# Fitting an antibody to a HEPN domain

A phenylalanine sits on a helix near the start of our target, a HEPN domain-containing protein from Nostocales. It belongs to a mostly helical site where greasy side chains mingle with charged ones. Our binder is an antibody Fv, and each variant makes one or more swaps in the working design, the best one so far. All structures and outcomes here are computed predictions, not assay results.

Target: MEDYQAAFMERHTDTETLNPIRKIGAMHFGGVTIECLLKAIICNTLPGVTSQNLRTHSYAELLKQHNKLKSKIDNFSEVRKWLDQVENPMGQHFIDMRYSGIEPDELNYKRWLHAYQSIKSWLLRQATQL

Starting Fv: VH: EVQLVESGGGLVQPGGSLRLSCAASGFTLSSYFMSWVRQAPGKGLEWVSVIYDEVSDLYADSVKGRFTISRHNSKNTLYLQMNSLRAEDTAVYYCARNEKYYMVWGQGTTVTVSS VL: DIVMTQSPSFLSASVGDRVTITCRASQGIRSRVAWYQQKPGKAPKLLIYAASKLESGVPSRFSGSGSGTEFTLTISSLQPEDFATYYCQQTFIFLGFTFGQGTKLEIK

A model of the two together, with the target as the first chain:
Amino acid sequence: MEDYQAAFMERHTDTETLNPIRKIGAMHFGGVTIECLLKAIICNTLPGVTSQNLRTHSYAELLKQHNKLKSKIDNFSEVRKWLDQVENPMGQHFIDMRYSGIEPDELNYKRWLHAYQSIKSWLLRQATQL
Amino acid sequence: EVQLVESGGGLVQPGGSLRLSCAASGFTLSSYFMSWVRQAPGKGLEWVSVIYDEVSDLYADSVKGRFTISRHNSKNTLYLQMNSLRAEDTAVYYCARNEKYYMVWGQGTTVTVSS
Amino acid sequence: DIVMTQSPSFLSASVGDRVTITCRASQGIRSRVAWYQQKPGKAPKLLIYAASKLESGVPSRFSGSGSGTEFTLTISSLQPEDFATYYCQQTFIFLGFTFGQGTKLEIK
Repeated sequence: MEDYQAAFMERHTDTETLNPIRKIGAMHFGGVTIECLLKAIICNTLPGVTSQNLRTHSYAELLKQHNKLKSKIDNFSEVRKWLDQVENPMGQHFIDMRYSGIEPDELNYKRWLHAYQSIKSWLLRQATQL
Repeated sequence: EVQLVESGGGLVQPGGSLRLSCAASGFTLSSYFMSWVRQAPGKGLEWVSVIYDEVSDLYADSVKGRFTISRHNSKNTLYLQMNSLRAEDTAVYYCARNEKYYMVWGQGTTVTVSS
Repeated sequence: DIVMTQSPSFLSASVGDRVTITCRASQGIRSRVAWYQQKPGKAPKLLIYAASKLESGVPSRFSGSGSGTEFTLTISSLQPEDFATYYCQQTFIFLGFTFGQGTKLEIK
């Protein structure tokens, strides 16, 4: 069984190592970090869910597995905006950033970084309550 | 080589304040989750606090509202600000890096809260 | 918060004995348990991580097992240098990284 908490911690460290010097890589790994965090929360709070149900890069598909978490996110439009920004940096899915050579400008990167830090922080706090 | 060196412990009166420091070397502190763990004389280990990033932290109930964990990235240093100290806060305080499955520990610094 | 409960709190045994220390979590934590040895005046030393993985340099007489809520640390043949206090720790990032209360092992 995959260890999504360990993966989250590894991808968090990767993202922090790349930020702010390697912006494309940071956006890619930041998206992977939040994917791993979602998977860790789902597996840790829902004992019947297996990694087979979680083979996706889509945050929407992951949230279908966890009705309580999905409901909390749907109740706060700011949280949904952060999650969407992290899933789709620069108008494309974070997984596709690995094929991009186009650097974000400073303002767009700062907006992404704020969303990334905010959704990560919010999810970590929710995990203590689920 | 990963090293964690705590400092700032000492004798302080009840109600006083103290700031502990943990200097990290061999890694970039801000890339990892970092914790404080304490051990009162003759007692077991008690997790105190963790910092996940600049905006996310968690505290044990026994210290909430009195202790603040923080870090200074360019100094590669973790801090624990301890306010409204009580006799039961007397302990050796360890800085620790949270690994995936365990902690990497410093050597500790001693805080004594006594009149 | 997850409560980690160790048993026994105190154990007396002879050199050569097989010793077992148990740790119970108040909810399922998979294999997210670390075991530490601590001698007076020293920082804790890692023995076992991920419930059953032996840390490098730790003697093979130490072993760990368990998953879910029940975990054990076993010393297959107790040595004089194994006099120490032993702690289990849950390592979920969401649940405060709590420790068991400790087991003090005395050599007869």

Numbering runs sequentially along each chain rather than following an antibody scheme. Binder residues are marked heavy-chain or light-chain; all others belong to the target.

## Variant 1

Q: Heavy-chain Y52 and S56 rest on L124 and S121, while the backbone of light-chain T91 hydrogen-bonds to Q5. Does heavy-chain Y52R+S56R with light-chain T91S help or hurt?

A: It hurts predicted binding, so we drop it. The L124 and Q5 contacts survive, but heavy-chain R56 lands beside R125. Repulsion between the arginines is a plausible cause.

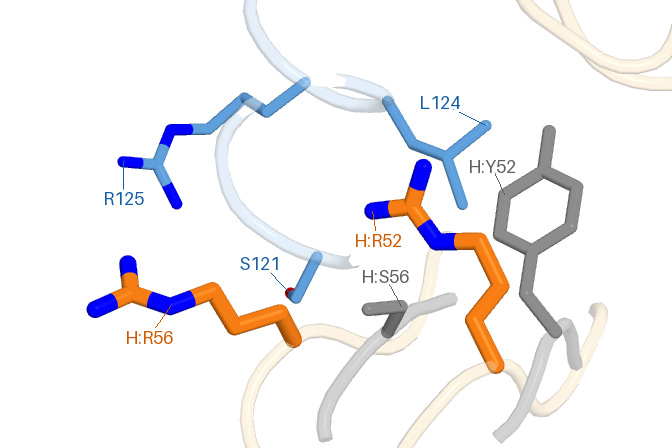
Heavy-chain Y52R+S56R near S121, L124 and R125, with old side chains gray, new ones orange and target residues blue. The close-ups each come from a single predicted structure, whose polar contacts are dashed; the text follows the consensus of the predictions, so the two can differ.

## Variant 2

Q: Heavy-chain D53 forms a salt bridge with K120. Light-chain I93 touches Q5, F8 and M9, and light-chain F94 lies against L37, A40, I41, L124 and A127. Keep or cut heavy-chain D53Q with light-chain I93Y+F94E?

A: Cut; predicted binding is far worse. The variant has no reliable pose, so we can only infer that putting glutamate in a greasy patch and removing a salt bridge are costly.

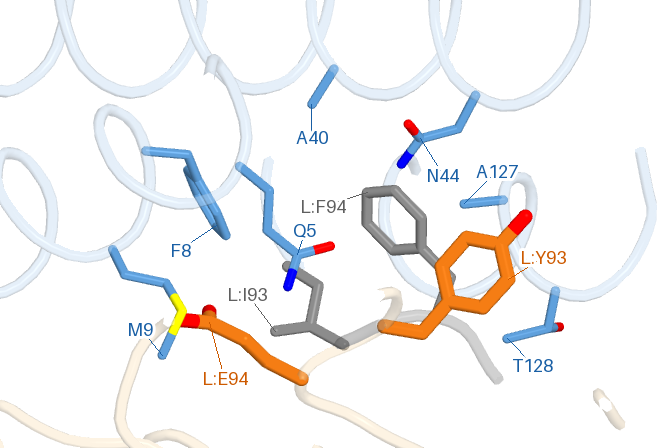
Light-chain I93Y+F94E laid onto the earlier design's pose, near Q5, F8, M9 and A40.

## Variant 3

Q: Heavy-chain S30 grazes E16. Is heavy-chain S30A likely to gain or lose affinity?

A: Likely neither, so serine stays. Alanine is just as peripheral, suggesting the hydroxyl contributes little.

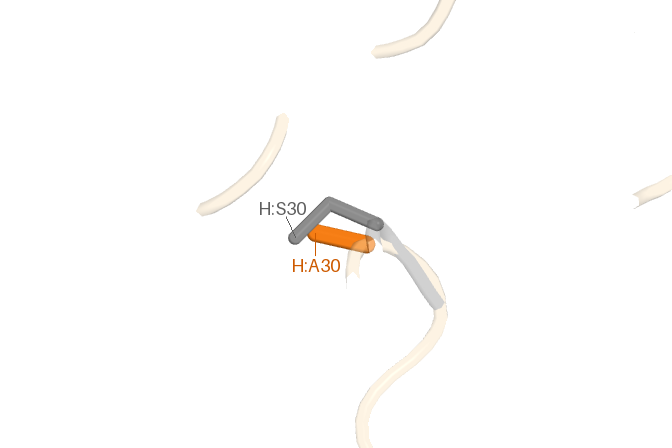
Heavy-chain S30A, with no target residue close enough to draw.

## Variant 4

Q: Heavy-chain S31 makes a backbone hydrogen bond to T13. Light-chain R32 pairs with D3 and touches Q5. Does heavy-chain S31A with light-chain R32Y help or hurt?

A: It helps in the model and becomes the working design. The T13 bond remains, while the tyrosine hydrogen-bonds to D3 and lies against both D3 and Q5. Its broad ring may outweigh the lost salt bridge, though neither swap is tested alone.

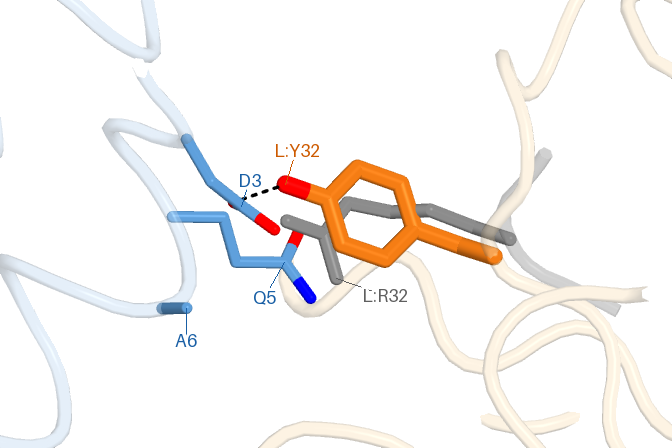
Light-chain R32Y beside D3, Q5 and A6.

## Variant 5

Q: Heavy-chain A31 bonds to T13, heavy-chain S56 touches S121, and light-chain I93 meets Q5, F8 and M9. What's the call on heavy-chain A31S+S56E with light-chain I93V?

A: Indifferent; predicted binding is flat, and we move on without it. Serine adds a hydrogen bond to T17 and glutamate a salt bridge to R125, while valine trades the old contacts for T128. Gains and losses may cancel.

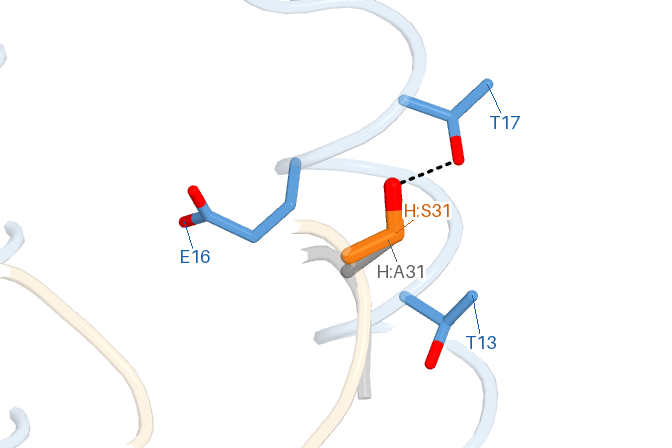
Heavy-chain A31S near T13, E16 and T17.

## Variant 6

Q: Heavy-chain V55 skims S121 and R125, heavy-chain K100 touches A6 and pairs with E10, and light-chain I93 still meets Q5, F8 and M9. Should heavy-chain V55I+K100R with light-chain I93T gain or lose affinity?

A: Affinity probably holds, and nothing carries forward. The new isoleucine reaches Q117, arginine keeps only A6, and threonine merely brushes Q5. The E10 salt bridge may be dispensable.

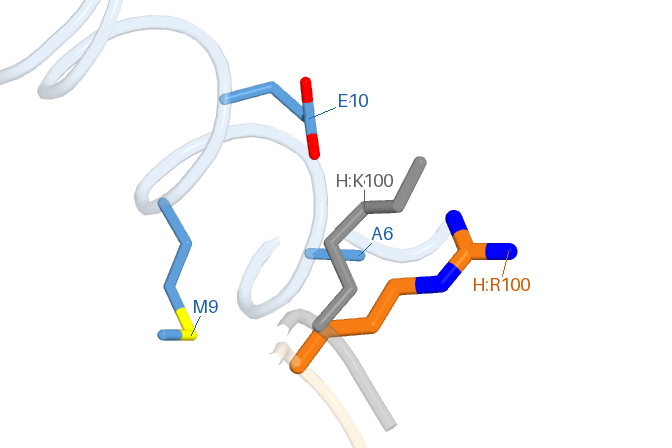
Heavy-chain K100R near A6, M9 and E10.

## Variant 7

Q: Does heavy-chain K100R alone, replacing the lysine against A6 and E10, help or hurt?

A: Neither, by prediction, so lysine stays. This time arginine preserves both contacts and the salt bridge, apparently doing the same job.

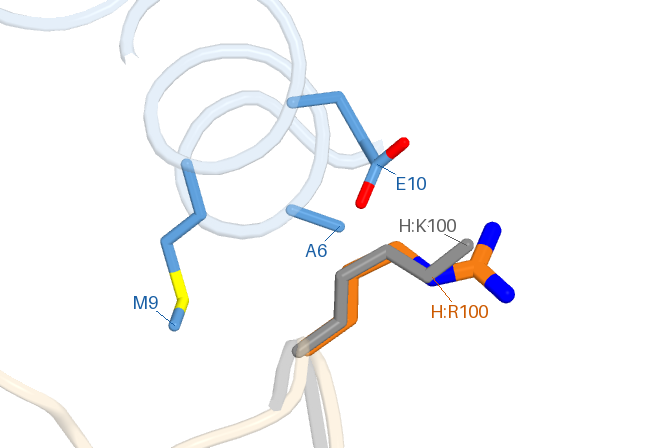
The single swap heavy-chain K100R beside A6, M9 and E10.

## Variant 8

Q: Heavy-chain A31 and Y32 both contact T13, and light-chain F94 fills the patch around L37 and L124. Keep or cut heavy-chain A31M+Y32L with light-chain F94L?

A: Cut; computed binding worsens. Methionine adds contact with E16 and T17, but heavy-chain L32 hardly reaches T13. Light-chain L94 leaves the patch and makes only a backbone bond to Q5. Losing the two aromatic rings probably costs more than methionine supplies.

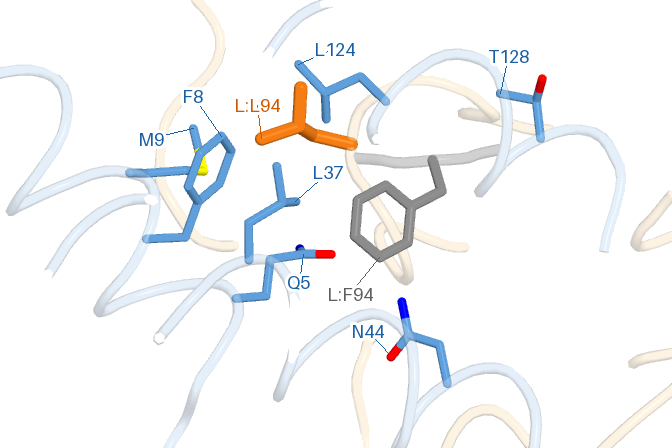
Light-chain F94L with Q5, F8, L37 and L124.

## Variant 9

Q: Heavy-chain E54 has no lasting contact with the target. Is heavy-chain E54S likely to gain or lose affinity?

A: Likely neither, and we leave it behind. Serine finds no partner either, so this position seems to matter little.

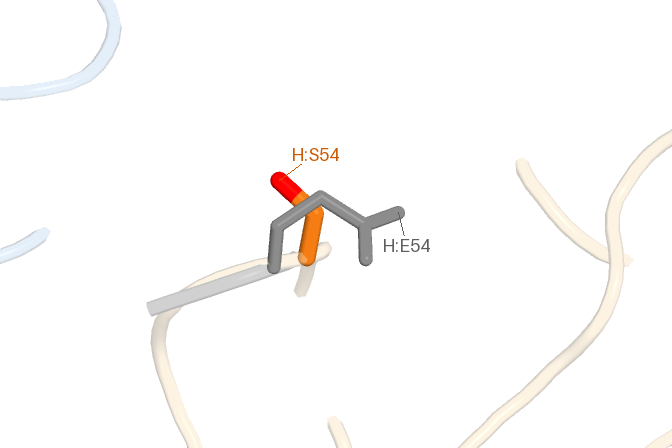
Heavy-chain E54S, with no target residue near enough to show.

## Variant 10

Q: Light-chain I93 lies against Q5, F8 and M9, with a backbone bond to Q5. Does light-chain I93S help or hurt?

A: It helps predicted binding and joins the working design. Serine itself makes no stable contact, so local packing doesn't explain the gain. Elsewhere, heavy-chain F33 picks up L124, and heavy-chain Y52 gains K120 and a hydrogen bond to S121, while a few other contacts fade. The antibody may be settling differently, although similar shifts accompany valine in variant 5 without a net gain.

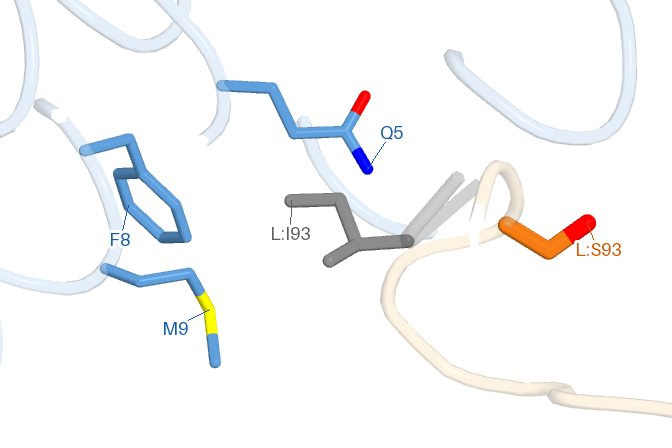
Light-chain I93S near Q5, F8 and M9.

## Variant 11

Q: Heavy-chain F33 touches F8, M9, H12 and L124; heavy-chain L58 grazes R125; heavy-chain K100 meets A6 and E10. What's the call on heavy-chain F33V+L58F+K100P?

A: Keep; modelled binding improves, giving a new working design. Valine retains only M9, and heavy-chain Y52 takes over F8 and H12. The new phenylalanine covers L124 and R125, while proline gives up the salt bridge and sits on A6 and M9. Better nonpolar fit is a reasonable explanation, but the credit belongs to the set.

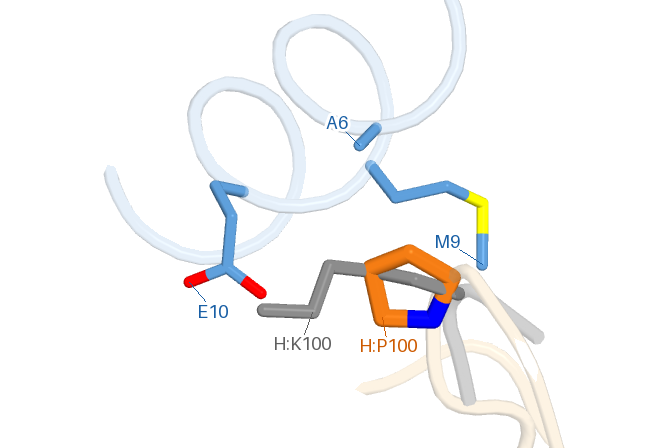
Heavy-chain K100P beside A6, M9 and E10.

## Variant 12

Q: Heavy-chain F58 covers L124 and R125, and light-chain L95 touches L124 and T128. Should heavy-chain F58I with light-chain L95S gain or lose affinity?

A: Affinity probably holds, so the working design stands. Both replacements nearly lose touch with the target, but heavy-chain D57 gains a salt bridge and backbone bond to R125, which may compensate.

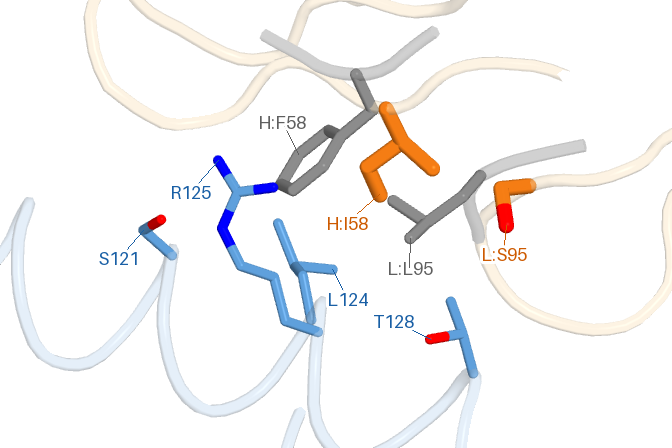
Heavy-chain F58I and light-chain L95S near L124, R125 and T128.

## Variant 13

Q: Heavy-chain S30 brushes E16, and heavy-chain S56 rests on S121. Does heavy-chain S30D+S56T help or hurt?

A: Neither in the model, so both serines stay. Aspartate remains at the fringe, perhaps too far out for E16 to repel it much, and threonine keeps the S121 contact.

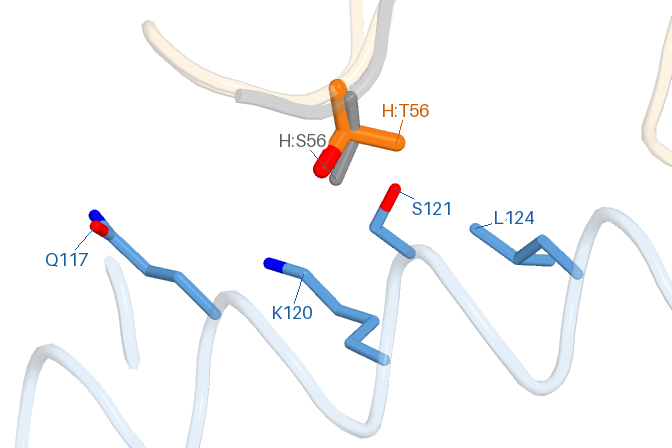
Heavy-chain S56T near Q117, K120, S121 and L124.

## Variant 14

Q: Heavy-chain Y32 leans on T13. Keep or cut heavy-chain Y32H?

A: Indifferent; computed binding is level, and tyrosine stays. Histidine also leans on T13, suggesting either flat ring will serve.

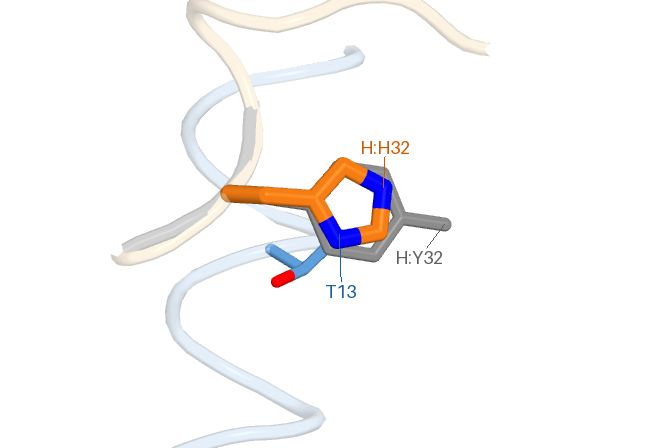
Heavy-chain Y32H against T13.

## Variant 15

Q: Heavy-chain Y52 contacts F8, H12 and L124, heavy-chain F58 covers L124 and R125, and light-chain F94 now meets Q5, F8, L37, L124 and A127. Is heavy-chain Y52F+F58L with light-chain F94Y likely to gain or lose affinity?

A: Likely to lose it, so we drop this one. Heavy-chain F52 keeps its contacts, but heavy-chain L58 loses L124, and light-chain Y94 loses F8 and A127. The added hydroxyl may fit poorly in that greasy patch, though the three swaps can't be separated.

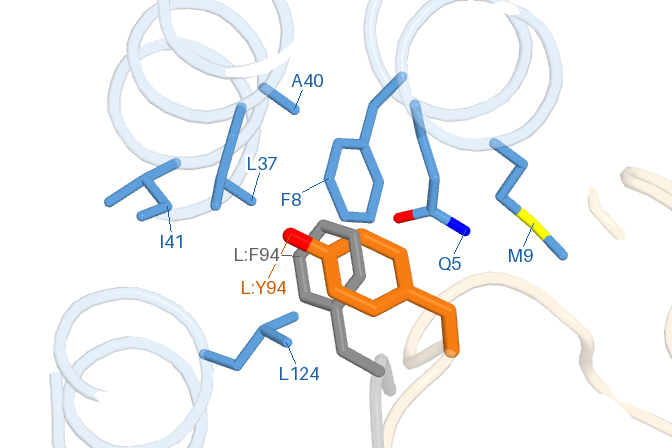
Light-chain F94Y among Q5, F8, L37 and L124.

## Variant 16

Q: Heavy-chain V33 touches M9, and light-chain T91 bonds to Q5 through its backbone. Does heavy-chain V33I with light-chain T91L help or hurt?

A: Neither is predicted, and we adopt neither swap. Both contacts persist, probably because isoleucine resembles valine and a backbone bond needs no particular side chain.

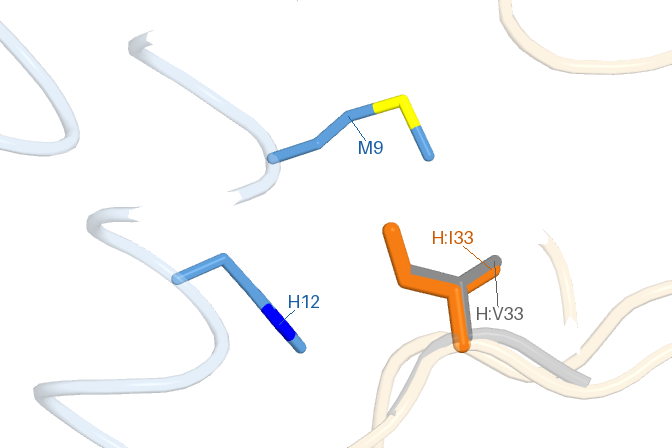
Heavy-chain V33I near M9 and H12.

## Variant 17

Q: Heavy-chain D57 only skims R125. What's the call on heavy-chain D57E?

A: Indifferent; predicted binding is flat, so aspartate stays. Despite its extra reach, glutamate also just skims R125.

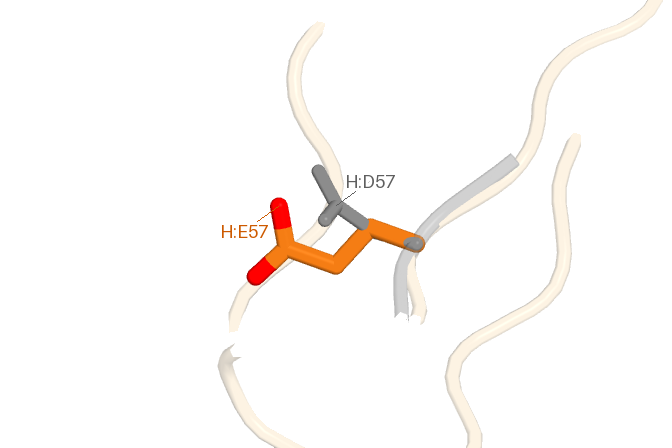
Heavy-chain D57E, with no target residue within drawing range.

## What this target wants

The best design comes from variant 11 and carries heavy-chain S31A+F33V+L58F+K100P with light-chain R32Y+I93S. It is predicted to bind far better than the start, with a confidently modelled interface.

Final Fv: VH: EVQLVESGGGLVQPGGSLRLSCAASGFTLSAYVMSWVRQAPGKGLEWVSVIYDEVSDFYADSVKGRFTISRHNSKNTLYLQMNSLRAEDTAVYYCARNEPYYMVWGQGTTVTVSS VL: DIVMTQSPSFLSASVGDRVTITCRASQGIRSYVAWYQQKPGKAPKLLIYAASKLESGVPSRFSGSGSGTEFTLTISSLQPEDFATYYCQQTFSFLGFTFGQGTKLEIK

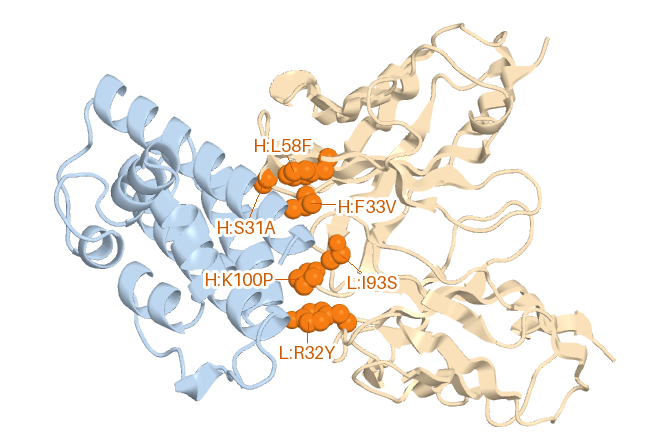
The final complex, with the target pale blue, the binder pale orange and side chains that differ from the start as orange spheres.

The predictions favor aromatic rings over the target's nonpolar surface: light-chain F94 against F8, L37, L124 and A127, and heavy-chain Y52 across F8, H12 and L124. Every variant replacing either fares worse, though always alongside other swaps. Heavy-chain F58 adds cover on L124 and R125 but appears more negotiable.

Around M9, they favor compact side chains: valine or isoleucine at heavy-chain 33, proline at heavy-chain 100, and serine at light-chain 93, the only improvement shown by a lone swap.

At the polar edges, the favored design sets light-chain Y32 and heavy-chain Y101 against D3, a ring at heavy-chain 32 against T13, and heavy-chain D53 opposite K120, with backbone bonds to Q5 and T13. Heavy-chain 30, 54 and 57 tolerate the swaps tried without benefit.

The predictions argue against charged or polar replacements at light-chain 94 and positive charge beside R125. Nor do they reward salt bridges for their own sake: two of the improving variants give one up.